# Fitting an antibody to a DUF1677 surface

How can a binder cover a surface where charged and oily side chains lie close together? Burying hydrocarbon is usually favorable, but a charge stripped of water generally needs a polar partner in return. Our site poses this problem across the helices, strands and loops of a DUF1677 family protein from Mesangiospermae.

Target sequence, possibly a single domain: MEDTQVVECRCCGMWEECTMDYIKRVKDQFGGVWVCGLCAEAIKDEQLRLGVEREAAMLVHAKFREIASVDPTIRIAQSLLQLLKKMISSSNANS

Starting antibody Fv: VH: EVQLVQSGAEVKKPGASVKVSCKASGYDDDSNSSHWVRQAPGQGLEWMGRINLDYGYTNYAQKFQGRVTMTRDTSISTAYMELSRLRSDDTAVYYCARPPLVYWGQGTLVTVSS VL: QSVLTQPPSVSEAPRQRVTISCSGSSSYIASNNIHWYQQLPGKAPKLLIYYDDKRLAGVSDRFSGSKSGTSASLAISGLQSEDEADYYCAASDASNSTYVFGGGTKLTVL

This is the structural model for those sequences.
Amino acid sequence: MEDTQVVECRCCGMWEECTMDYIKRVKDQFGGVWVCGLCAEAIKDEQLRLGVEREAAMLVHAKFREIASVDPTIRIAQSLLQLLKKMISSSNANS
Amino acid sequence: EVQLVQSGAEVKKPGASVKVSCKASGYDDDSNSSHWVRQAPGQGLEWMGRINLDYGYTNYAQKFQGRVTMTRDTSISTAYMELSRLRSDDTAVYYCARPPLVYWGQGTLVTVSS
Amino acid sequence: QSVLTQPPSVSEAPRQRVTISCSGSSSYIASNNIHWYQQLPGKAPKLLIYYDDKRLAGVSDRFSGSKSGTSASLAISGLQSEDEADYYCAASDASNSTYVFGGGTKLTVL
């Protein structure tokens, strides 16, 4: 019944297994790309906070990952954030 | 469903360079990276590096730093891996793959012989 | 040498269970996501298990992954002849999408 696919978040690189329908819905909201639930919420919050279009907020989040690849301090912070997101995803999956 | 089609087999002499292409087609391309993995005959898988498809930045395995260059052409959905200063132990099948490393190309045999 | 160490080969009889180990330093194993790939002869690798213990949809529940201490493990129960393959563990750093593969394990079903 459930067709699923493992996808990588365009912003943070986290993998999730999602139904094809959910992947499509997220892509429809985010300019044709898939982002994980935590990045989606952060993008929406930044959109509201900064008063910018969703695509601009997405670009800011995607840029953070790129910067982290060349700055060790930011890499450490991003690794800790990824660990937290993994823990939250595992907790939500038990629901 | 993503299909990754790689360029054909190549025979090179030591000291030359090889550039392998990987074209994505027939699918839903939301991948932000293209990875390259090689496998020498009878040997294991060896991750070489990746390129970010949106911004072009790269991460290379230390072993290949200075010899590998990864590029892409977004207009034709194609990623490239170039390996320079080839030597006989670079003989391998070279694969491209897309995150989360579920979609793999068919592999490209590169043979380096004098 | 590889950061991730696998036995070069394992074998077991049909319908039995086999475990393939993937060892590294405890800090490395704890800090990274471990994935498992199957490579049939002449084929590209196929993802079976990701993030230590999550089975990809369509992969038989005879395959399972686990991680503890200094190692990760792939277990295959109810062994079948079509399970003969090379198996690789891999570690990924999600913050920069880099990977390391283990040396691989050849499984023979006797």
């Amino acid at each position: 019944m459930e067709d699923t696919q493992v996808v990588e978040c365009r912003c943070c690189g986290m993998w999730e297994e999602c139904t094809m329908d959910y992947i499509k819905r997220v892509k429809d909201q985010f300019g044709g790309v898939w982002v994980c639930g935590l990045c989606a919420e952060a993008i929406k919050d930044e959109q509201l906070r900064l008063g910018v279009e969703r695509e601009a907020a997405m670009l800011v989040h995607a840029k953070f990952r790129e910067i982290a690849s060349v700055d060790p301090t930011i890499r450490i912070a991003q690794s800790l954030l990824q660990l937290l997101k993994k823990m939250i995803s595992s907790s939500n999956a038990n629901s | 469903e993503v299909q990754l089609v790689q360029s054909g087999a190549e025979v090179k002499k030591p000291g030359a360079s090889v550039k392998v292409s990987c074209k994505a087609s027939g699918y839903d391309d939301d991948s932000n990276s293209s990875h390259w993995v090689r496998q020498a005959p009878g040997q294991g898988l060896e991750w070489m590096g990746r390129i970010n498809l949106d911004y072009g930045y790269t991460n290379y395995a230390q072993k290949f730093q200075g010899r590998v260059t990864m590029t892409r052409d977004t207009s034709i959905s194609t990623a490239y891996m170039e390996l320079s200063r080839l030597r006989s132990d670079d003989t391998a099948v070279y694969y491209c793959a897309r995150p989360p490393l579920v979609y793999w190309g068919q592999g490209t045999l590169v043979t380096v012989s004098s | 040498q590889s950061v991730l160490t696998q036995p070069p080969s394992v074998s077991e009889a049909p319908r039995q269970r086999v475990t393939i180990s993937c060892s590294g330093s405890s800090s490395y194993i704890a800090s990274n996501n471990i994935h498992w790939y199957q490579q049939l002869p002449g084929k590209a690798p196929k993802l079976l298990i990701y993030y230590d213990d999550k089975r990809l949809a369509g992969v038989s529940d005879r395959f399972s992954g686990s991680k503890s201490g200094t190692s990760a493990s792939l277990a295959i129960s109810g062994l079948q002849s079509e399970d003969e393959a090379d198996y690789y563990c891999a570690a990924s750093d999600a913050s920069n999408s880099t990977y390391v593969f283990g040396g691989g394990t050849k499984l023979t079903v006797l």

Residues are numbered sequentially along each chain. All structures and binding outcomes here are predicted from modeled interfaces, not measured. Each mutant is built from and compared with the incumbent, the best design so far. The first incumbent has no reliable placement on the target.

## 1. Heavy-chain 55, light-chain 35 and 94

The first mutant swaps heavy-chain tyrosine 55 to arginine, light-chain histidine 35 to valine and light-chain alanine 94 to leucine. It ranks lower and is dropped. These swaps lie in the binding loops H2, L1 and L3, but neither design docks convincingly, so contacts cannot explain the difference.

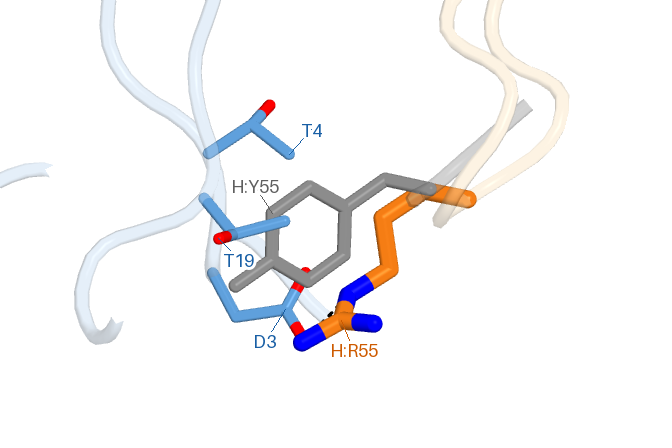
Heavy-chain tyrosine 55 to arginine, with the old binder overlaid on the new pose, showing the old side chain in gray, the new in orange and target Asp3, Thr4 and Thr19 in blue. Throughout, dashed lines are the polar contacts of just the one model drawn; a bond that most other predictions lack is treated as absent in the text.

## 2. Heavy-chain 57

Swapping heavy-chain tyrosine 57 to arginine, in H2, leaves predicted affinity about level. The arginine rests against target Glu66, but these opposite charges show no salt bridge. The incumbent stays.

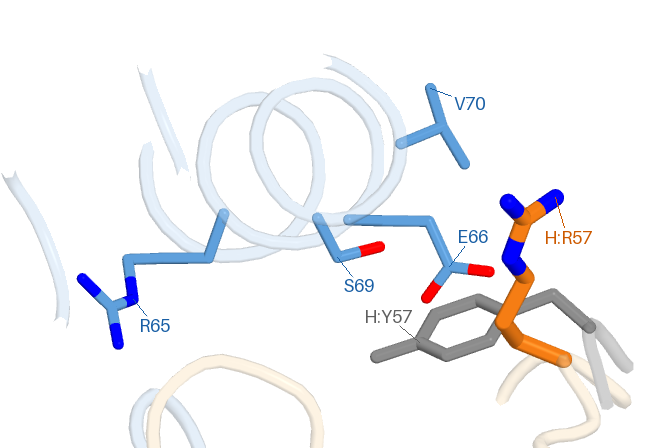
Heavy-chain tyrosine 57 to arginine, with target Arg65, Glu66, Ser69 and Val70.

## 3. Heavy-chain 55

Changing heavy-chain tyrosine 55 to phenylalanine is expected to help. Where there was no dependable pose, the ring now lies against Leu59 and Ala62 on a target helix. Removing the hydroxyl plausibly makes it easier to bury on this nonpolar patch. This mutant becomes the incumbent.

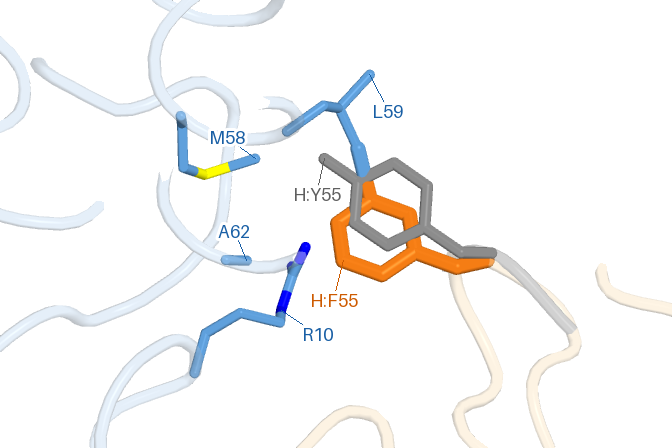
Heavy-chain tyrosine 55 to phenylalanine, with target Arg10, Met58, Leu59 and Ala62.

## 4. Heavy-chain 27 and 100, light-chain 50

Next come heavy-chain tyrosine 27 to tryptophan, heavy-chain proline 100 to arginine and light-chain tyrosine 50 to aspartate. Predicted affinity falls sharply, and the mutant is discarded.

In the incumbent, heavy-chain Tyr27 in H1 makes no lasting contact, while heavy-chain Pro100 in H3 and light-chain framework Tyr50 both cover target Val6 and Trp15. The mutant has no credible pose. Placing charges on this oily patch is a likely cause, though no swap is isolated.

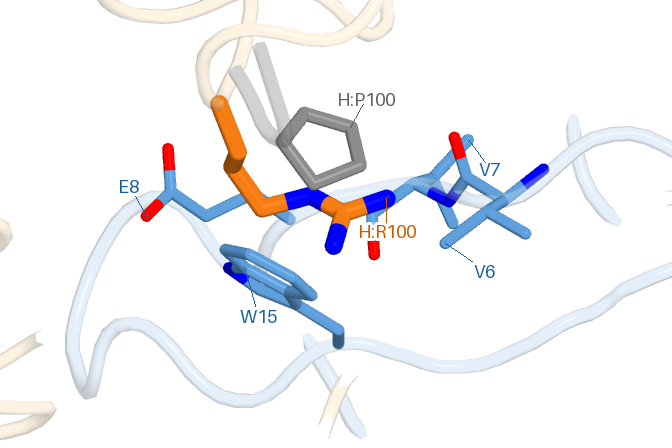
Heavy-chain proline 100 to arginine, overlaid on the earlier pose, with target Val6, Val7, Glu8 and Trp15.

## 5. Heavy-chain 50, light-chain 50

Heavy-chain arginine 50 to phenylalanine, paired with light-chain tyrosine 50 to serine, is strongly disfavored by the calculation. The arginine, in H2, forms a salt bridge with target Glu66, which phenylalanine cannot do. Serine offers far less surface than tyrosine to target Val6 and Trp15. Either loss could explain why docking becomes uncertain, and both original residues stay.

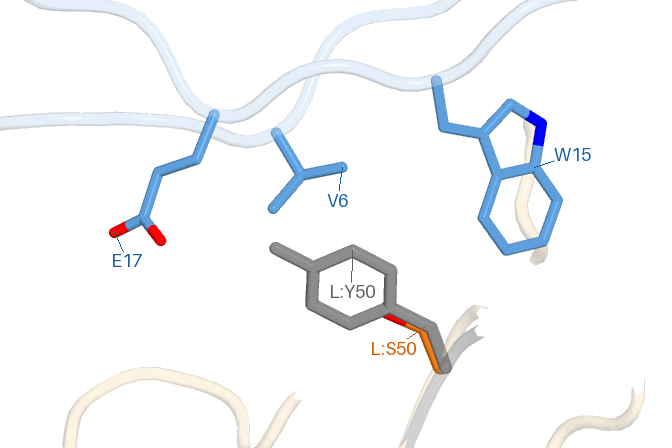
Light-chain tyrosine 50 to serine, overlaid on the earlier pose, with target Val6, Trp15 and Glu17.

## 6. Light-chain 97

With light-chain serine 97 to glycine, predicted affinity rises. Neither residue touches the target consistently, and heavy-chain Tyr103 loses a hydrogen bond to target Gln5, so the contacts do not explain the gain. Glycine may let L3 adopt an easier backbone conformation. The swap is kept.

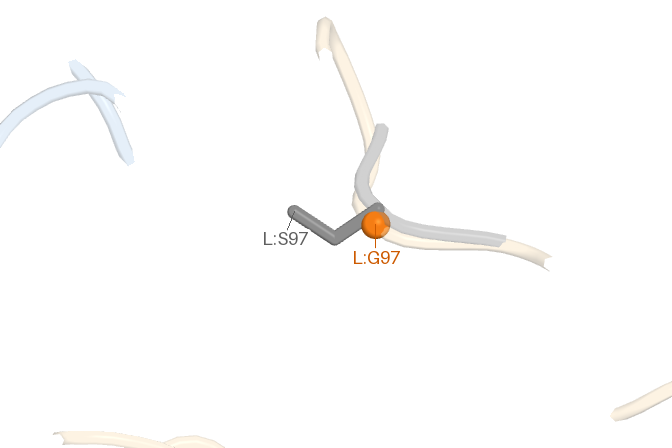
Light-chain serine 97 to glycine, with no target residue near enough to draw.

## 7. Light-chain 99

Light-chain tyrosine 99 to arginine is expected to hurt badly. This L3 tyrosine lies against target Trp15, and with arginine the pose becomes unreliable. Arginine can stack on tryptophan in other settings, but this spot appears to prefer a neutral ring. Tyrosine stays.

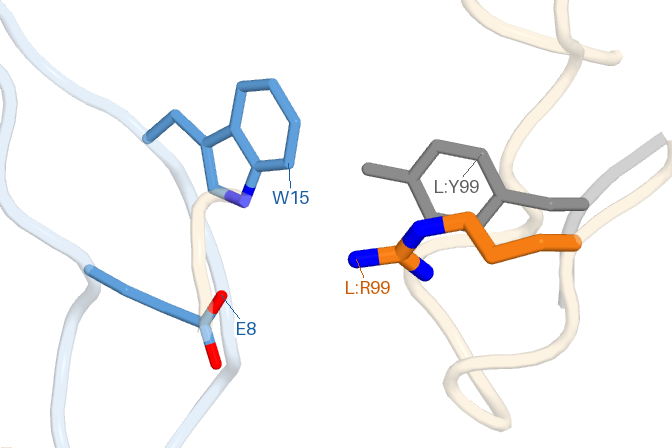
Light-chain tyrosine 99 to arginine, with target Glu8 and Trp15.

## 8. Heavy-chain 28

The mutant with heavy-chain aspartate 28 to phenylalanine ranks about even. A salt bridge from H1 to target Lys27 gives way to a glancing contact. That ion pair seems dispensable, perhaps because water competes for its charges. The incumbent is unchanged.

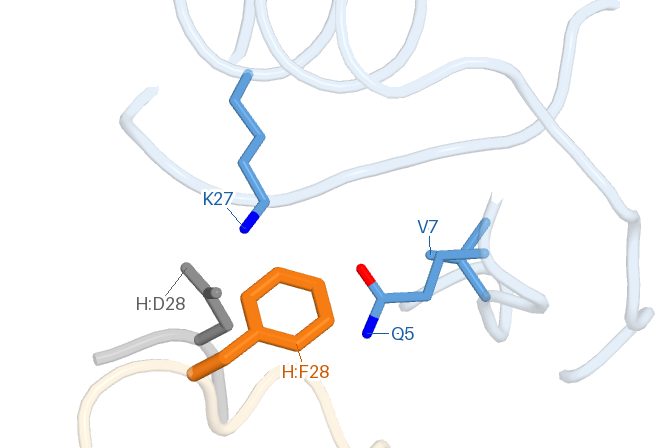
Heavy-chain aspartate 28 to phenylalanine, with target Gln5, Val7 and Lys27.

## 9. Heavy-chain 100, light-chain 95

Heavy-chain proline 100 to glycine and light-chain serine 95 to glycine together make little predicted difference, and are not adopted. Light-chain position 95 only grazes the target either way.

Heavy-chain Gly100 gives up proline's packing on target Val6 and Trp15, but heavy-chain Val102 takes over both, and heavy-chain Ser33 gains a backbone hydrogen bond to target Glu8. Meanwhile, light-chain Tyr50 and Leu56 leave target Val6, and heavy-chain Asp30 loses its salt bridge with target Lys27. Gains and losses appear to cancel.

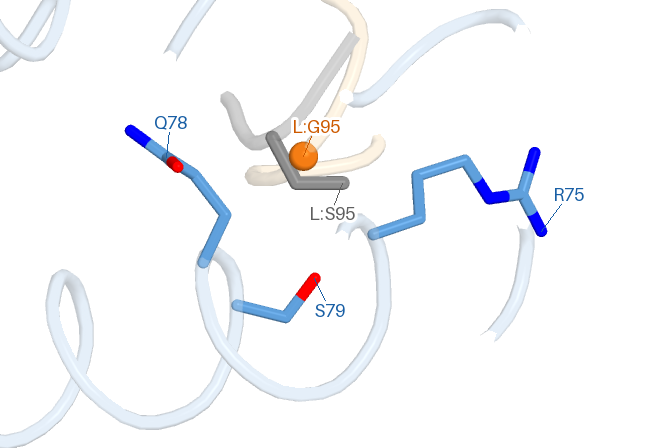
Light-chain serine 95 to glycine, with target Arg75, Gln78 and Ser79.

## 10. Light-chain 55

The calculation disfavors light-chain arginine 55 to alanine, in L2. Both residues merely brush target Glu17, and the mutant even gains hydrogen bonds from heavy-chain Asp30 and Tyr103 to target Arg10 and Gln5. Contacts leave the decline unexplained, although longer-range attraction to the glutamate may matter. Arginine is retained.

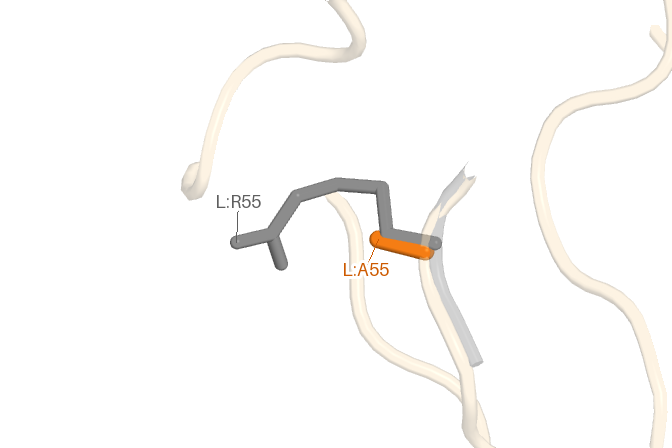
Light-chain arginine 55 to alanine, with no target residue close enough to show.

## 11. Heavy-chain 100

Heavy-chain proline 100 to tyrosine ranks far lower and is dropped. Proline's fit against target Val6 and Trp15 is replaced by uncertain docking. Recall that a mutant carrying arginine here also fares badly, while one carrying glycine holds level. Space is probably tight.

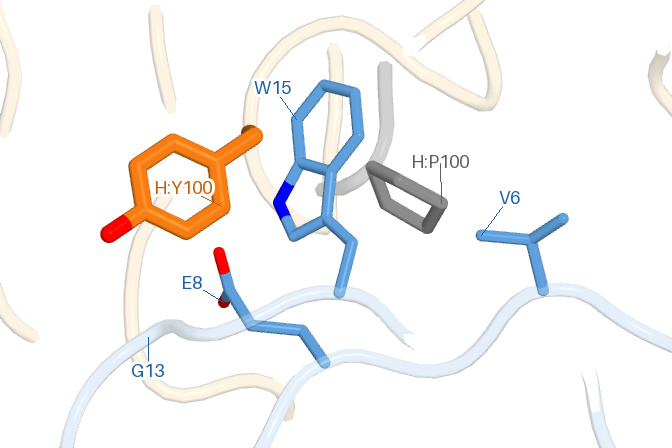
Heavy-chain proline 100 to tyrosine, overlaid on the earlier pose, with target Val6, Glu8, Gly13 and Trp15.

## 12. Heavy-chain 32

Predicted affinity falls with heavy-chain asparagine 32 to tyrosine. This H1 asparagine hydrogen-bonds to the backbone of target Arg10, whereas tyrosine only leans on that residue. Although heavy-chain Tyr103 regains its bond to target Gln5, ring packing seems a poor substitute for a polar contact with this target loop. The swap is set aside.

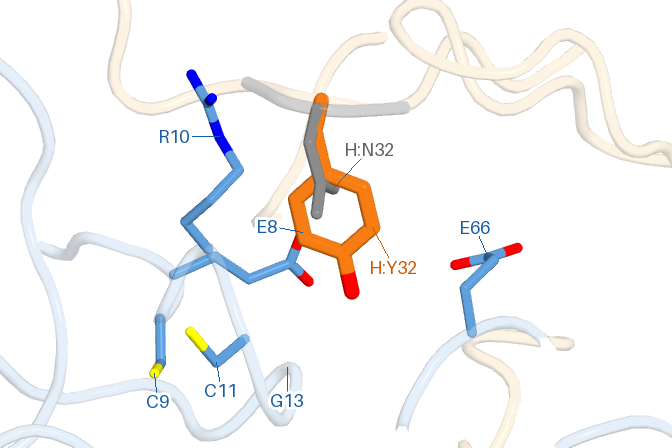
Heavy-chain asparagine 32 to tyrosine, with target Glu8, Arg10, Cys11 and Glu66.

## 13. Heavy-chain 50 and 59, light-chain 94

This mutant combines heavy-chain arginine 50 to leucine, heavy-chain asparagine 59 to valine and light-chain alanine 94 to threonine. It is heavily disfavored in the prediction, and the incumbent stands.

Originally the arginine pairs with target Glu66, the asparagine skims target Ser69 and the alanine sits against target Gln82. Afterwards no trustworthy pose remains. The lost salt bridge is again a suspect, but its removal is never tested alone.

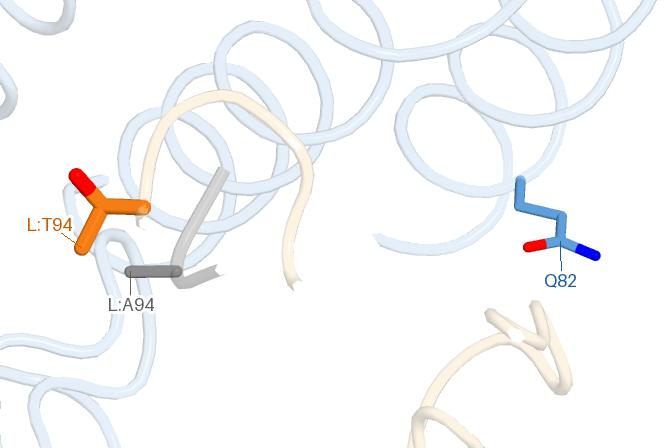
Light-chain alanine 94 to threonine, with target Gln82.

## 14. Heavy-chain 32 and 99

Heavy-chain asparagine 32 to lysine, with heavy-chain proline 99 to valine, ranks much higher and becomes the incumbent.

The lysine gives up asparagine's bond to target Arg10, but hydrogen-bonds to the backbone of target Cys11 and forms a salt bridge with target Glu66. It also packs along target Glu8 and Arg10, and its own backbone bonds to Glu8. A flexible chain with a charged tip can apparently combine packing and polar bonding here as tyrosine does not.

In H3, proline's contact with target Glu8 gives way to valine's with target Val6 and Val7, a better nonpolar match. Heavy-chain Val102 settles on target Val6 and Trp15 as heavy-chain Pro100 and light-chain Tyr50 leave Val6. Heavy-chain Arg50 gains a hydrogen bond to target Ser69, while light-chain Asn33 loses one to target Lys86. The credit cannot be divided between the swaps.

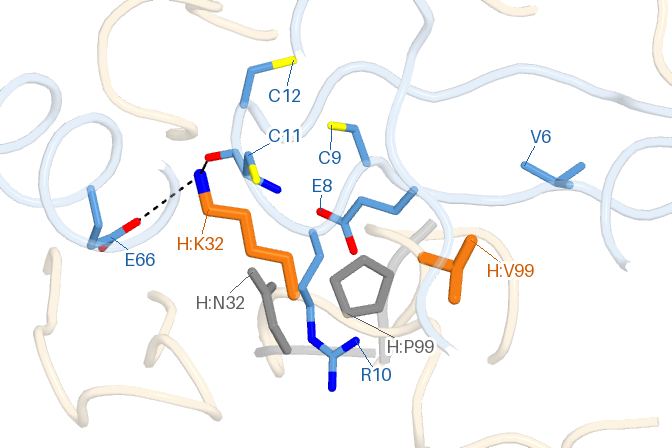
Heavy-chain asparagine 32 to lysine and proline 99 to valine, with target Val6, Glu8, Arg10, Cys11 and Glu66.

## 15. Heavy-chain 52, 57 and 100

Three heavy-chain swaps arrive together: asparagine 52 to aspartate, tyrosine 57 to threonine and proline 100 to glycine. Predicted affinity rises, and all three are kept.

Heavy-chain Asp52 trades a hydrogen bond to target Glu66 for a close approach of like charges, which looks costly. Heavy-chain Thr57, however, hydrogen-bonds to Glu66 and touches target Val70, where tyrosine lay across target Lys63, Glu66 and Ile67. Heavy-chain Gly100 loosens the contact with target Trp15.

Elsewhere in the heavy chain, Lys32 extends its packing to target Cys12 and Gly13, Asn59 bonds to the backbone of target Ser69, and Asp29 loses a backbone bond to target Arg10. Smaller side chains may allow a closer fit, but only the combination is shown to rank higher.

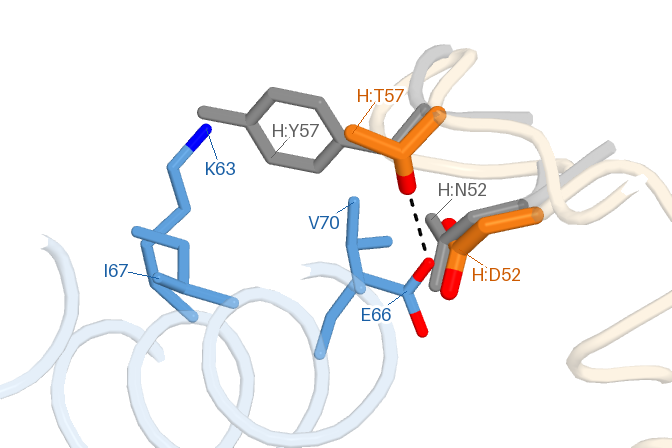
Heavy-chain tyrosine 57 to threonine and asparagine 52 to aspartate, with target Lys63, Glu66, Ile67 and Val70.

## What this target wants

The best design is mutant 15, which ranks far above the start and has a confidently modeled interface. It carries heavy-chain Lys32, Asp52, Phe55, Thr57, Val99 and Gly100, plus light-chain Gly97.

Final sequence: VH: EVQLVQSGAEVKKPGASVKVSCKASGYDDDSKSSHWVRQAPGQGLEWMGRIDLDFGTTNYAQKFQGRVTMTRDTSISTAYMELSRLRSDDTAVYYCARVGLVYWGQGTLVTVSS VL: QSVLTQPPSVSEAPRQRVTISCSGSSSYIASNNIHWYQQLPGKAPKLLIYYDDKRLAGVSDRFSGSKSGTSASLAISGLQSEDEADYYCAASDASNGTYVFGGGTKLTVL

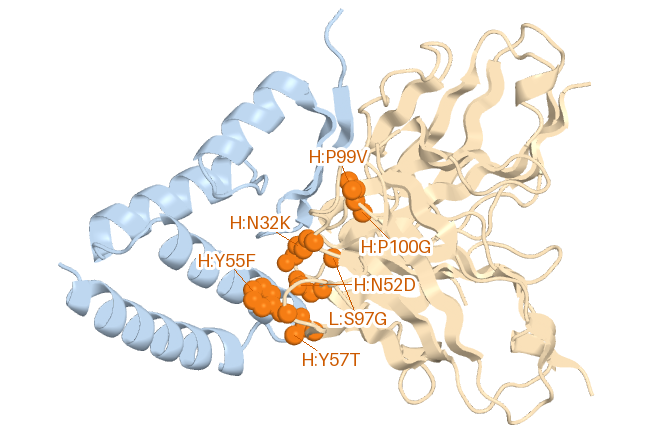
The final complex, with the target pale blue, the binder pale orange and side chains that differ from the start as orange spheres.

The predictions favor uncharged cover for the target's strand residues: heavy-chain Val99 and Val102 on Val6, and heavy-chain Val102 with light-chain His35, Leu47, Tyr50, Tyr51 and Tyr99 around Trp15. On the helix, they favor a nonpolar ring at heavy-chain 55 against target Leu59 and Ala62.

Target Glu66 is best served in these models by positive partners, heavy-chain Lys32 and Arg50, with a hydrogen bond from heavy-chain Thr57. The lysine also ties in the stretch from target Glu8 to Gly13. Heavy-chain Asp30 and Asp54 add salt bridges to target Lys27 and Arg10.

The predictions argue against bulk at heavy-chain 100, tyrosine at heavy-chain 32, arginine at light-chain 99 and alanine at light-chain 55. Less directly, since the evidence comes from combined swaps, they also disfavor giving up the charge at heavy-chain 50 or the ring at light-chain 50.